Q: Which surface of the target does this binder cover? The target is the eukaryotic small ribosomal subunit protein uS8B, and the design is a 77-residue minibinder.

Target: MVRMNVLADALKCINNAEKRGKRQVLLRPCSKVIIKFLTVMMKHGYIGEFEIVEDHRAGKIVVNLTGRLNKCGVISPRFDAPINDIEKWTNNLLPSRQFGYVVLTTSGGIMDHEEARRKHLGGKILGFFF

Starting design: SEEEEEEKLERELRKLVKEAMKLLRKIEKKHGKKKSKKFMKKLAKEVVAEEVNPKFLRKAIRKVKKLIRELKEELAQ

Predicted structure:
Amino acid sequence: MVRMNVLADALKCINNAEKRGKRQVLLRPCSKVIIKFLTVMMKHGYIGEFEIVEDHRAGKIVVNLTGRLNKCGVISPRFDAPINDIEKWTNNLLPSRQFGYVVLTTSGGIMDHEEARRKHLGGKILGFFF
Amino acid sequence: SEEEEEEKLERELRKLVKEAMKLLRKIEKKHGKKKSKKFMKKLAKEVVAEEVNPKFLRKAIRKVKKLIRELKEELAQ
Repeated sequence: MVRMNVLADALKCINNAEKRGKRQVLLRPCSKVIIKFLTVMMKHGYIGEFEIVEDHRAGKIVVNLTGRLNKCGVISPRFDAPINDIEKWTNNLLPSRQFGYVVLTTSGGIMDHEEARRKHLGGKILGFFF
Repeated sequence: SEEEEEEKLERELRKLVKEAMKLLRKIEKKHGKKKSKKFMKKLAKEVVAEEVNPKFLRKAIRKVKKLIRELKEELAQ
């Protein structure tokens, strides 16, 4: 079970680095949930590519920043959102219907709310970015 | 331990959010989407976390409990 404080710390580092205009940010520890969250962000162009660095411990992630990301954050606790509730969450977490994504853990993996809707999957809300 | 305390608080908050969502659906049916959206915005605000620790969780629990009371009062009208 991945603790939400680990994901929250990683996303806070990204927020702070973007606010400061950094081109890269170092995240630690590396975890599967963080990697999958970053993959969704990269897929939509909110961050650049990232690289996993092996260090004989929990690992590190170097993330390239594009300056496009306004904010990312965690929703705690990780609670179930049936498919019918996803729109309510997106309407109240995101700045508009056209910008940003809510990220969920579903039976089909970690994905954004648009993919979850297309696959008719509900899941647990992890966080958001825009 | 602090980890055990966090897990207990997370379980409690999860239950409260689930209850709040059930009440929000009832508000939508009885009073319409505008009223339900007002309460949903309050709920969403309380579960967005910059840091996840027992301090955040206790505050969120207190705020969501207050919101649940408000929802029940609204349903009674």

A: It covers the target's strand from V74 to P77, the adjoining F79 and a helix bearing D85, K88, W89 and N92. A binder loop, residues 48 to 52, follows that strand and reaches target M4, N5 and K12. All structures and outcomes here are computed, and none comes from a binding measurement.

Each candidate makes replacements in the best binder so far, called the reference, and only an improvement is carried forward.

Q: Which binds more strongly, K18R+F56K or the starting design?

A: Neither; they are predicted to be equivalent. In the binder's first helix, R18 gains a glancing contact with target D80, while in the third, K56 gives up an equally faint one with target S76.

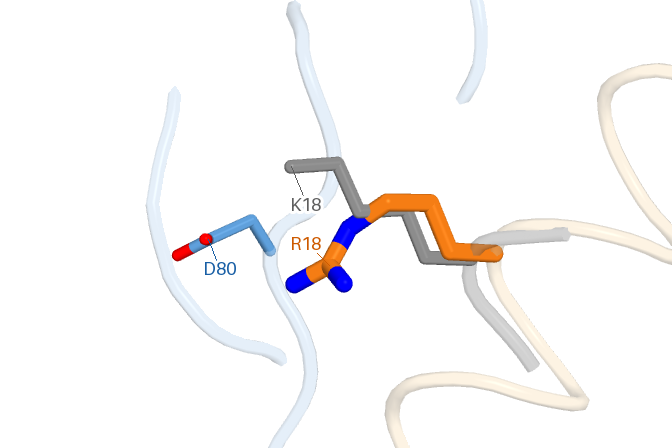
K18R beside target D80, with the old side chain in gray, the new one in orange and the target's residues in blue. The close-ups each come from a single predicted structure, whose polar contacts are dashed; some don't hold up in repeat predictions, and the text doesn't count them.

Q: Assume E6D+R14H is introduced. Is binding predicted to drop?

A: No, it is predicted to stay level. Binder H14 still lies against target P77 and F79, but lacks the arginine's hydrogen bond to the backbone of target R78, which suggests that bond is dispensable. Shortening binder E6 removes only marginal contacts.

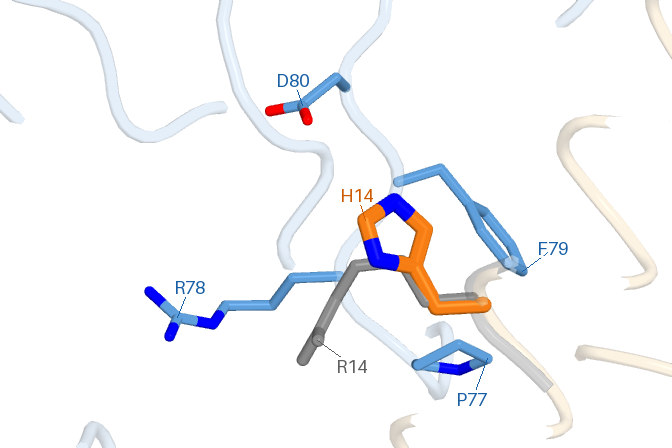
R14H with target P77, R78, F79 and D80.

Q: What does E3D+V48L+E50W do to affinity?

A: Predicted affinity falls sharply. In the reference, binder E3 forms a salt bridge with target R3, binder V48 rests on target I75 and F128, and binder E50 meets target K12. The candidate cannot be placed reliably on the target, so the responsible replacement is unknown.

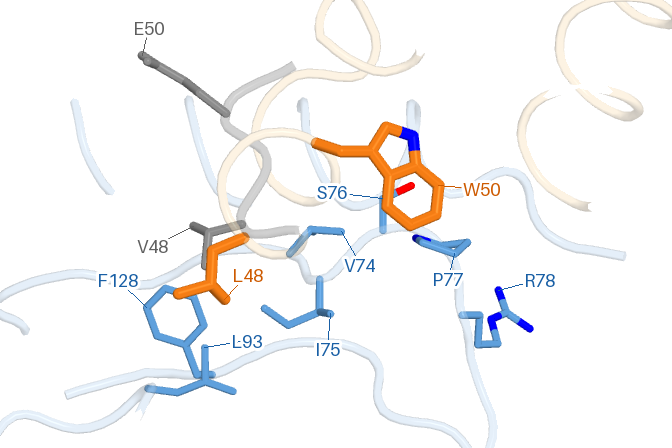
V48L+E50W laid onto the reference's pose, near target V74 to R78, L93 and F128.

Q: How does E3A+A44E+V48I rank against the reference?

A: The reference is predicted to bind far more strongly. Alanine cannot keep the salt bridge to target R3, glutamate brings bulk and charge beside target N92, and isoleucine enlarges the side chain facing target I75 and F128. Any might contribute, but no dependable bound structure emerges to distinguish them.

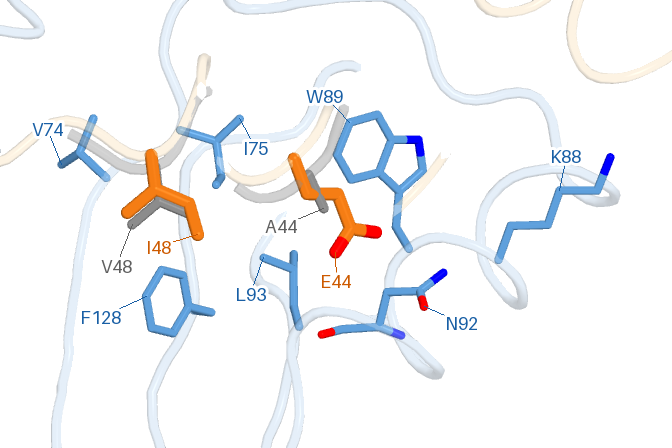
A44E+V48I with target I75, W89, N92 and F128.

Q: Suppose the binder carries R14E+V52I. Does binding weaken?

A: No, it is expected to hold steady. Binder I52 keeps the valine's contacts with target M4, N5 and S76 and adds target A8 and V74. Binder E14 keeps target P77 but loses target R78 and F79. The changes may offset each other, or both may matter little.

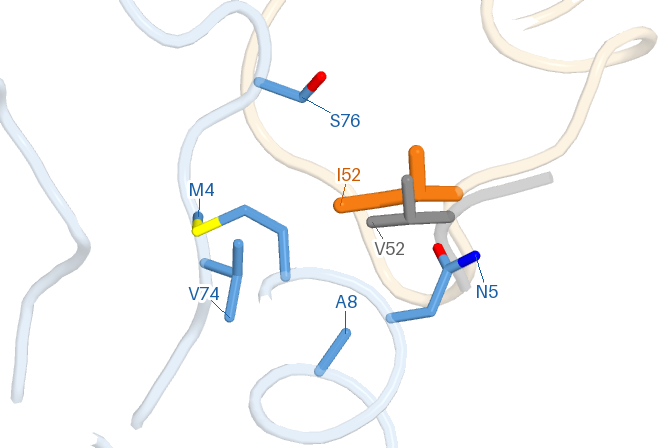
V52I among target M4, N5, A8, V74 and S76.

Q: What is the effect of R14E+F56Y?

A: There is no discernible effect on computed affinity. Binder Y56 forms a hydrogen bond to the backbone of target S76, a residue the phenylalanine only grazes. Binder E14 lies on target P77 and F79 but brings its negative charge near target D80, possibly cancelling any gain.

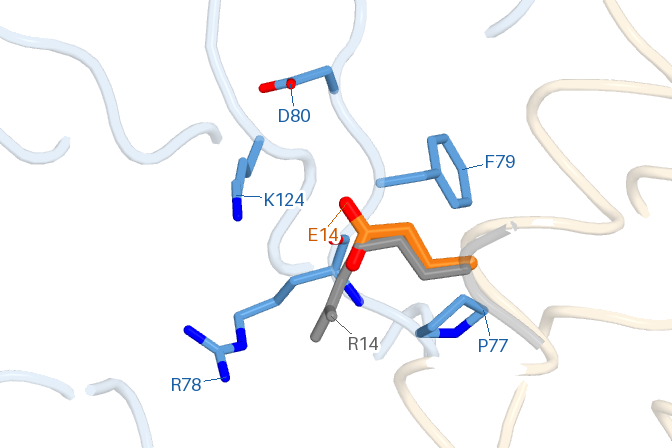
R14E with target P77, R78, F79, D80 and K124.

Q: Which is stronger, M21D+A49M+F56Q or the reference?

A: They look equivalent in the prediction. Binder M21 lies against target D85 and W89, whereas D21 sits near the like charge of target D85 and takes over the salt bridge to target K88 from binder E28. Binder M49 preserves the backbone hydrogen bond to target V74 and adds contact with target S76, which binder Q56 no longer brushes. Gains and losses may balance.

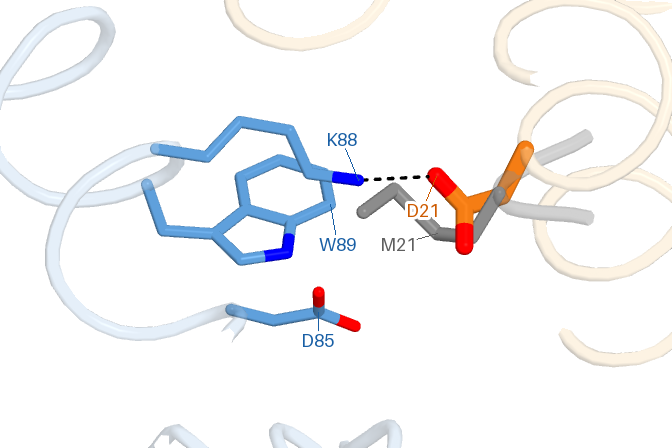
M21D with target D85, K88 and W89.

Q: With R14W+E50I, is binding expected to drop?

A: Yes, it is predicted to drop. Binder W14 still covers target P77 and F79, and binder I50 still meets target K12, so the contacts offer no clear explanation. Removing a negative charge beside that lysine is one possible cost.

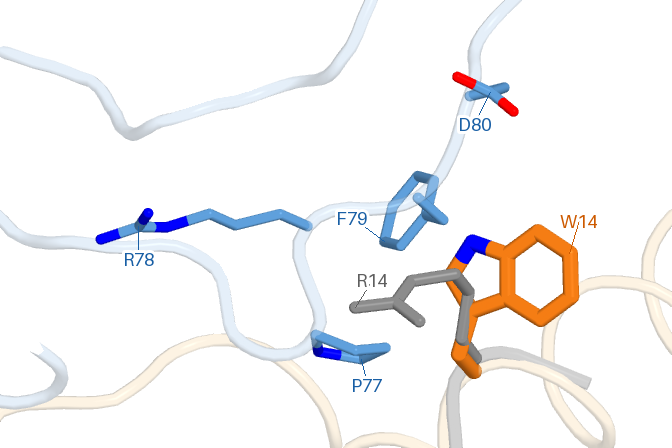
R14W with target P77, R78, F79 and D80.

Q: How does K37S+M40W+A44E affect affinity?

A: Modelled affinity decreases. All three sit in the binder's second helix. Position 37 stays marginal, and E44 gains a hydrogen bond to target N92. Binder W40 trades target N92 for K88, and both W40 and E44 press on target W89, which loses its contact with binder M21. The larger side chains may disturb the fit around the target's tryptophan.

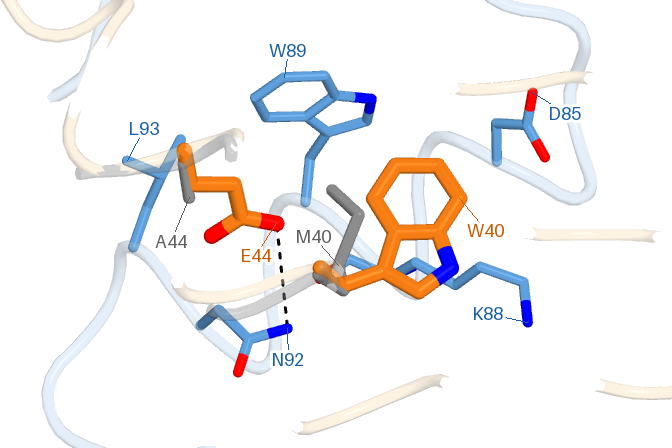
M40W+A44E with target K88, W89 and N92.

Q: Where does E28L+V47K stand against the reference?

A: The reference is predicted to be much stronger. Binder E28 normally pairs with target K88, while binder V47 nestles among target I75, F79 and W89. Burying a lysine in that hydrophobic patch is probably costly, but the candidate has no trustworthy placement and also removes the salt-bridging glutamate.

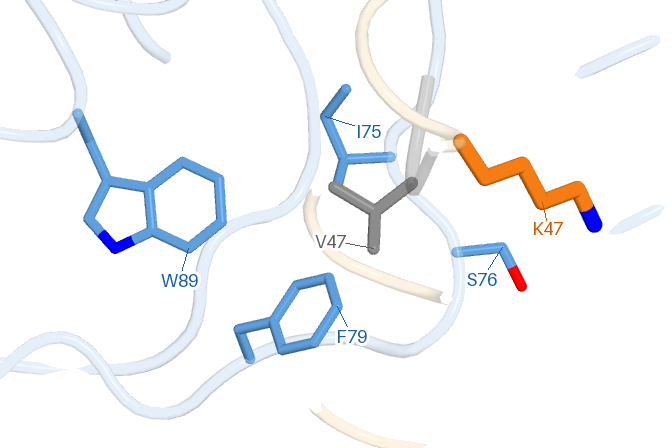
V47K with target I75, S76, F79 and W89.

Q: If L13Y+V47I is introduced, does binding fall?

A: Yes, the prediction is weaker binding. Binder I47 keeps the valine's partners, and binder Y13 stays on target P77 while adding a hydrogen bond to the backbone of target S76. However, binder R14, V48 and V52 lose contacts with target R78, I75 and S76, respectively. Extra bulk may keep the binder from settling along the strand.

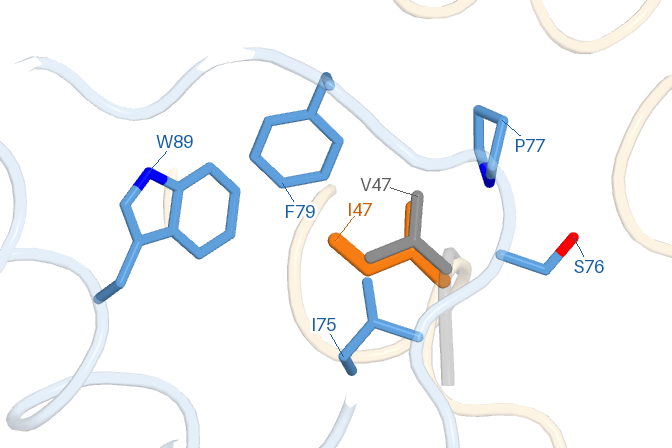
V47I with target I75, S76, P77, F79 and W89.

Q: Evaluate E3D+L43K+V52K for affinity.

A: Computed affinity drops steeply. In the reference, binder L43 rests on target W89, and binder V52 on target M4, N5 and S76. Both nonpolar side chains become charged, and the acid facing target R3 shortens. The lysines are plausible causes, though the candidate's binding geometry is too uncertain to say.

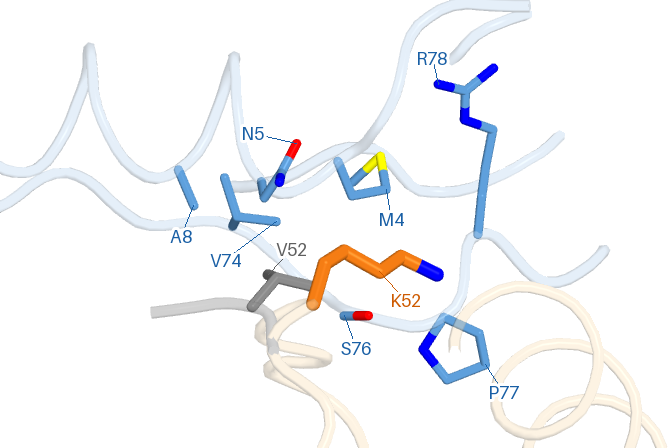
V52K laid onto the reference's pose, near target M4, N5, A8 and S76.

Q: Which binds more tightly, L13V+L43D+V47M or the reference?

A: The reference, by a wide predicted margin. The replacements alter the binder's contacts with target P77 and the patch formed by target I75, F79 and W89. Aspartate seems a poor substitute for leucine against an aromatic ring, but it is not tested alone, and no reliable complex is found.

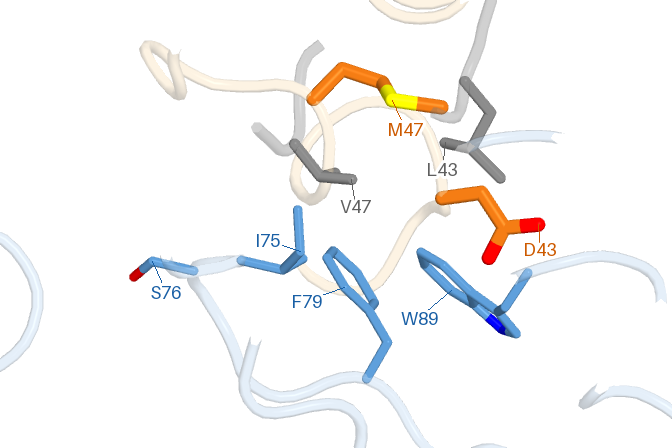
L43D+V47M with target I75, S76, F79 and W89.

Q: Assume E5L+S36E is introduced. Is binding predicted to drop?

A: No, it is predicted to rise, and this candidate becomes the reference. Neither original residue has a lasting target contact, and binder L5 has none either. Binder E36, in the second helix, now lies against target K88 and forms a salt bridge with it. That longer, acidic side chain is the likelier source of the gain, although the two replacements are not separated.

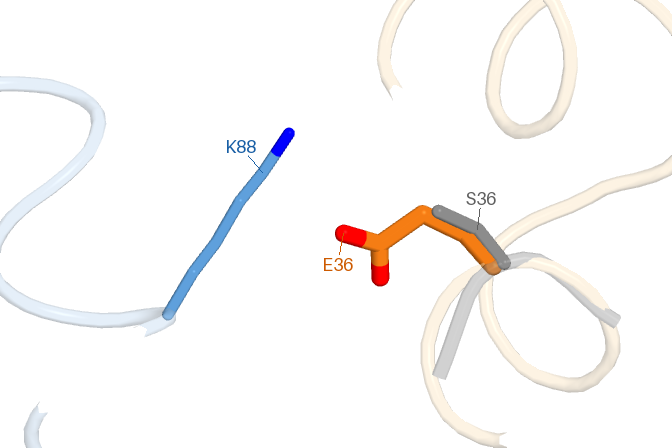
S36E beside target K88.

Q: What happens to affinity with A44Q+E51Y+V52Q?

A: It is predicted to decrease greatly. In the reference, binder A44 fits against target W89 and N92, binder E51 pairs with target K12, and binder V52 sits by target M4, N5 and S76. Crowding, a lost charge and added polarity could each hurt; the candidate's own contacts cannot be assigned with confidence.

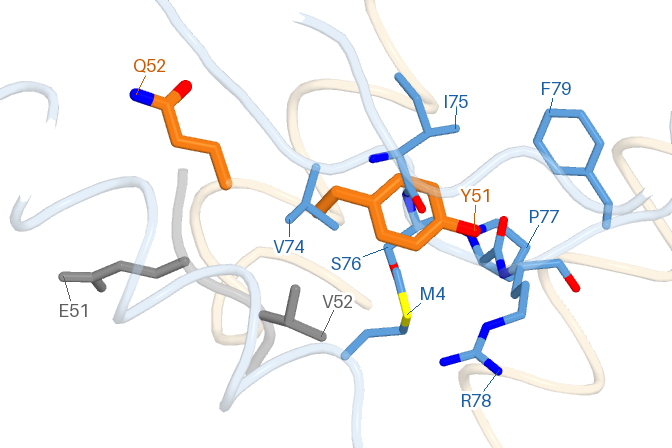
E51Y+V52Q laid onto the reference's pose, near target M4 and V74 to F79.

Q: How does L13A+L24A+K35A rank against the reference?

A: The candidate is predicted to be far stronger, and becomes the new reference. Binder A13 still touches target P77. Binder E10 now reaches that proline and hydrogen-bonds to the backbone of target R78, while binder R14 also rests on that target arginine. Some contacts go, including binder E6's salt bridge to target R3.

Binder positions 24 and 35 make no consistent target contact before or after. A smaller residue 13 may let the first helix settle closer, though indirect effects of the other alanines remain possible.

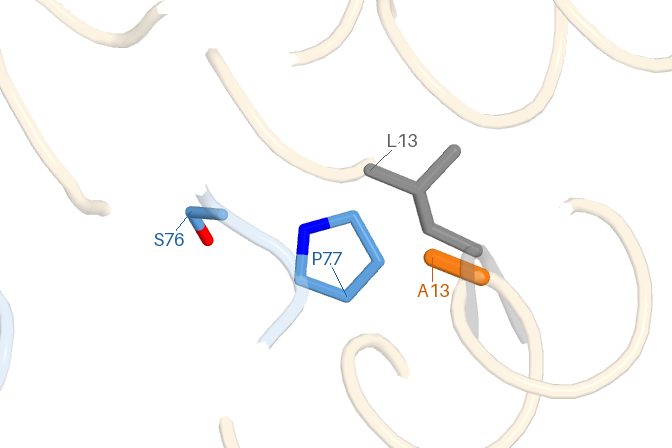
L13A with target S76 and P77.

Q: Suppose V17L+R25K+K42E is added. Does binding weaken?

A: Yes, it is expected to weaken greatly. Binder K25 keeps the positive charge but loses the arginine's salt bridge to target D85. Binder L17 still meets target P77 and F79, and binder position 42 stays off the interface. The lost bridge or the larger leucine may matter, but these modest contact changes only partly explain so large a drop.

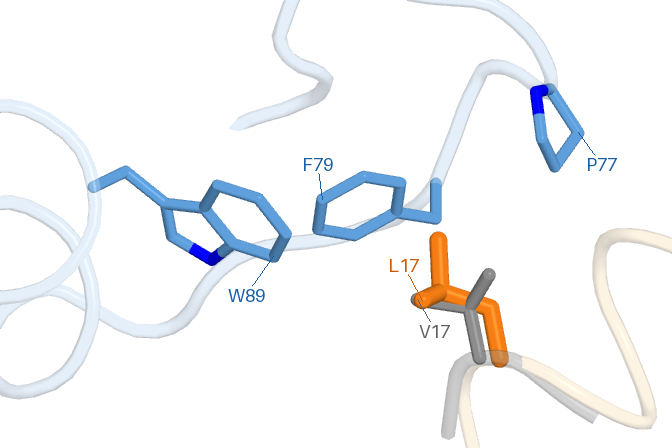
V17L with target P77, F79 and W89.

Q: What is the effect of L43V+V47M+V48K?

A: Predicted affinity is much lower. The shorter binder V43 no longer reaches target W89. Binder M47 keeps its backbone hydrogen bond to target S76 but shifts from target I75 to P77. Binder K48 stays on target F128 and adds target I75 and L93, including a hydrogen bond to the latter's backbone. Those additions apparently fail to make up for disturbed hydrophobic packing.

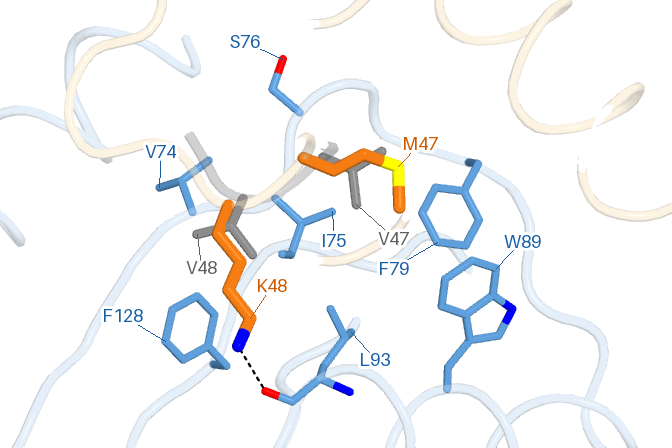
V47M+V48K with target I75, F79, W89, L93 and F128.

Q: Which design comes out best overall?

A: The one carrying E5L+L13A+L24A+K35A+S36E. It is predicted to bind far more strongly than the start, with a confidently modelled interface.

Final design: SEEELEEKLEREARKLVKEAMKLARKIEKKHGKKAEKKFMKKLAKEVVAEEVNPKFLRKAIRKVKKLIRELKEELAQ

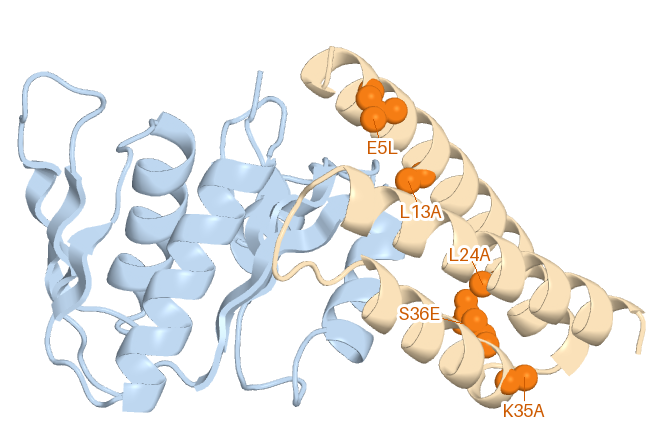
The whole final complex, with the target in pale blue, the binder in pale orange and the side chains that differ from the start as orange spheres.

Q: What does this target want from a binder?

A: The predictions favor a closely fitted hydrophobic center: binder V47 against target I75, F79 and W89, supported by binder M40, L43 and V48 and a small A44. Backbone hydrogen bonds join binder residues 47 and 49 to target S76 and V74. Over target P77, they favor compact side chains, binder A13 and V17, with binder E10 reaching the backbone of target R78. Valine or isoleucine suits binder position 52.

Around that center they favor complementary charges: binder R25 for target D85, binder E28 and E36 for target K88, and binder E51 for target K12. Binder positions 18, 21, 49 and 56 appear more tolerant, and 14 accepts histidine or glutamate.

The predictions disfavor candidates that put charge at binder positions 43 or 47, make 52 polar, enlarge 17, 44, 47 or 48, or remove the acids at 50 and 51. Since every candidate combines replacements, these preferences for individual positions remain inferences.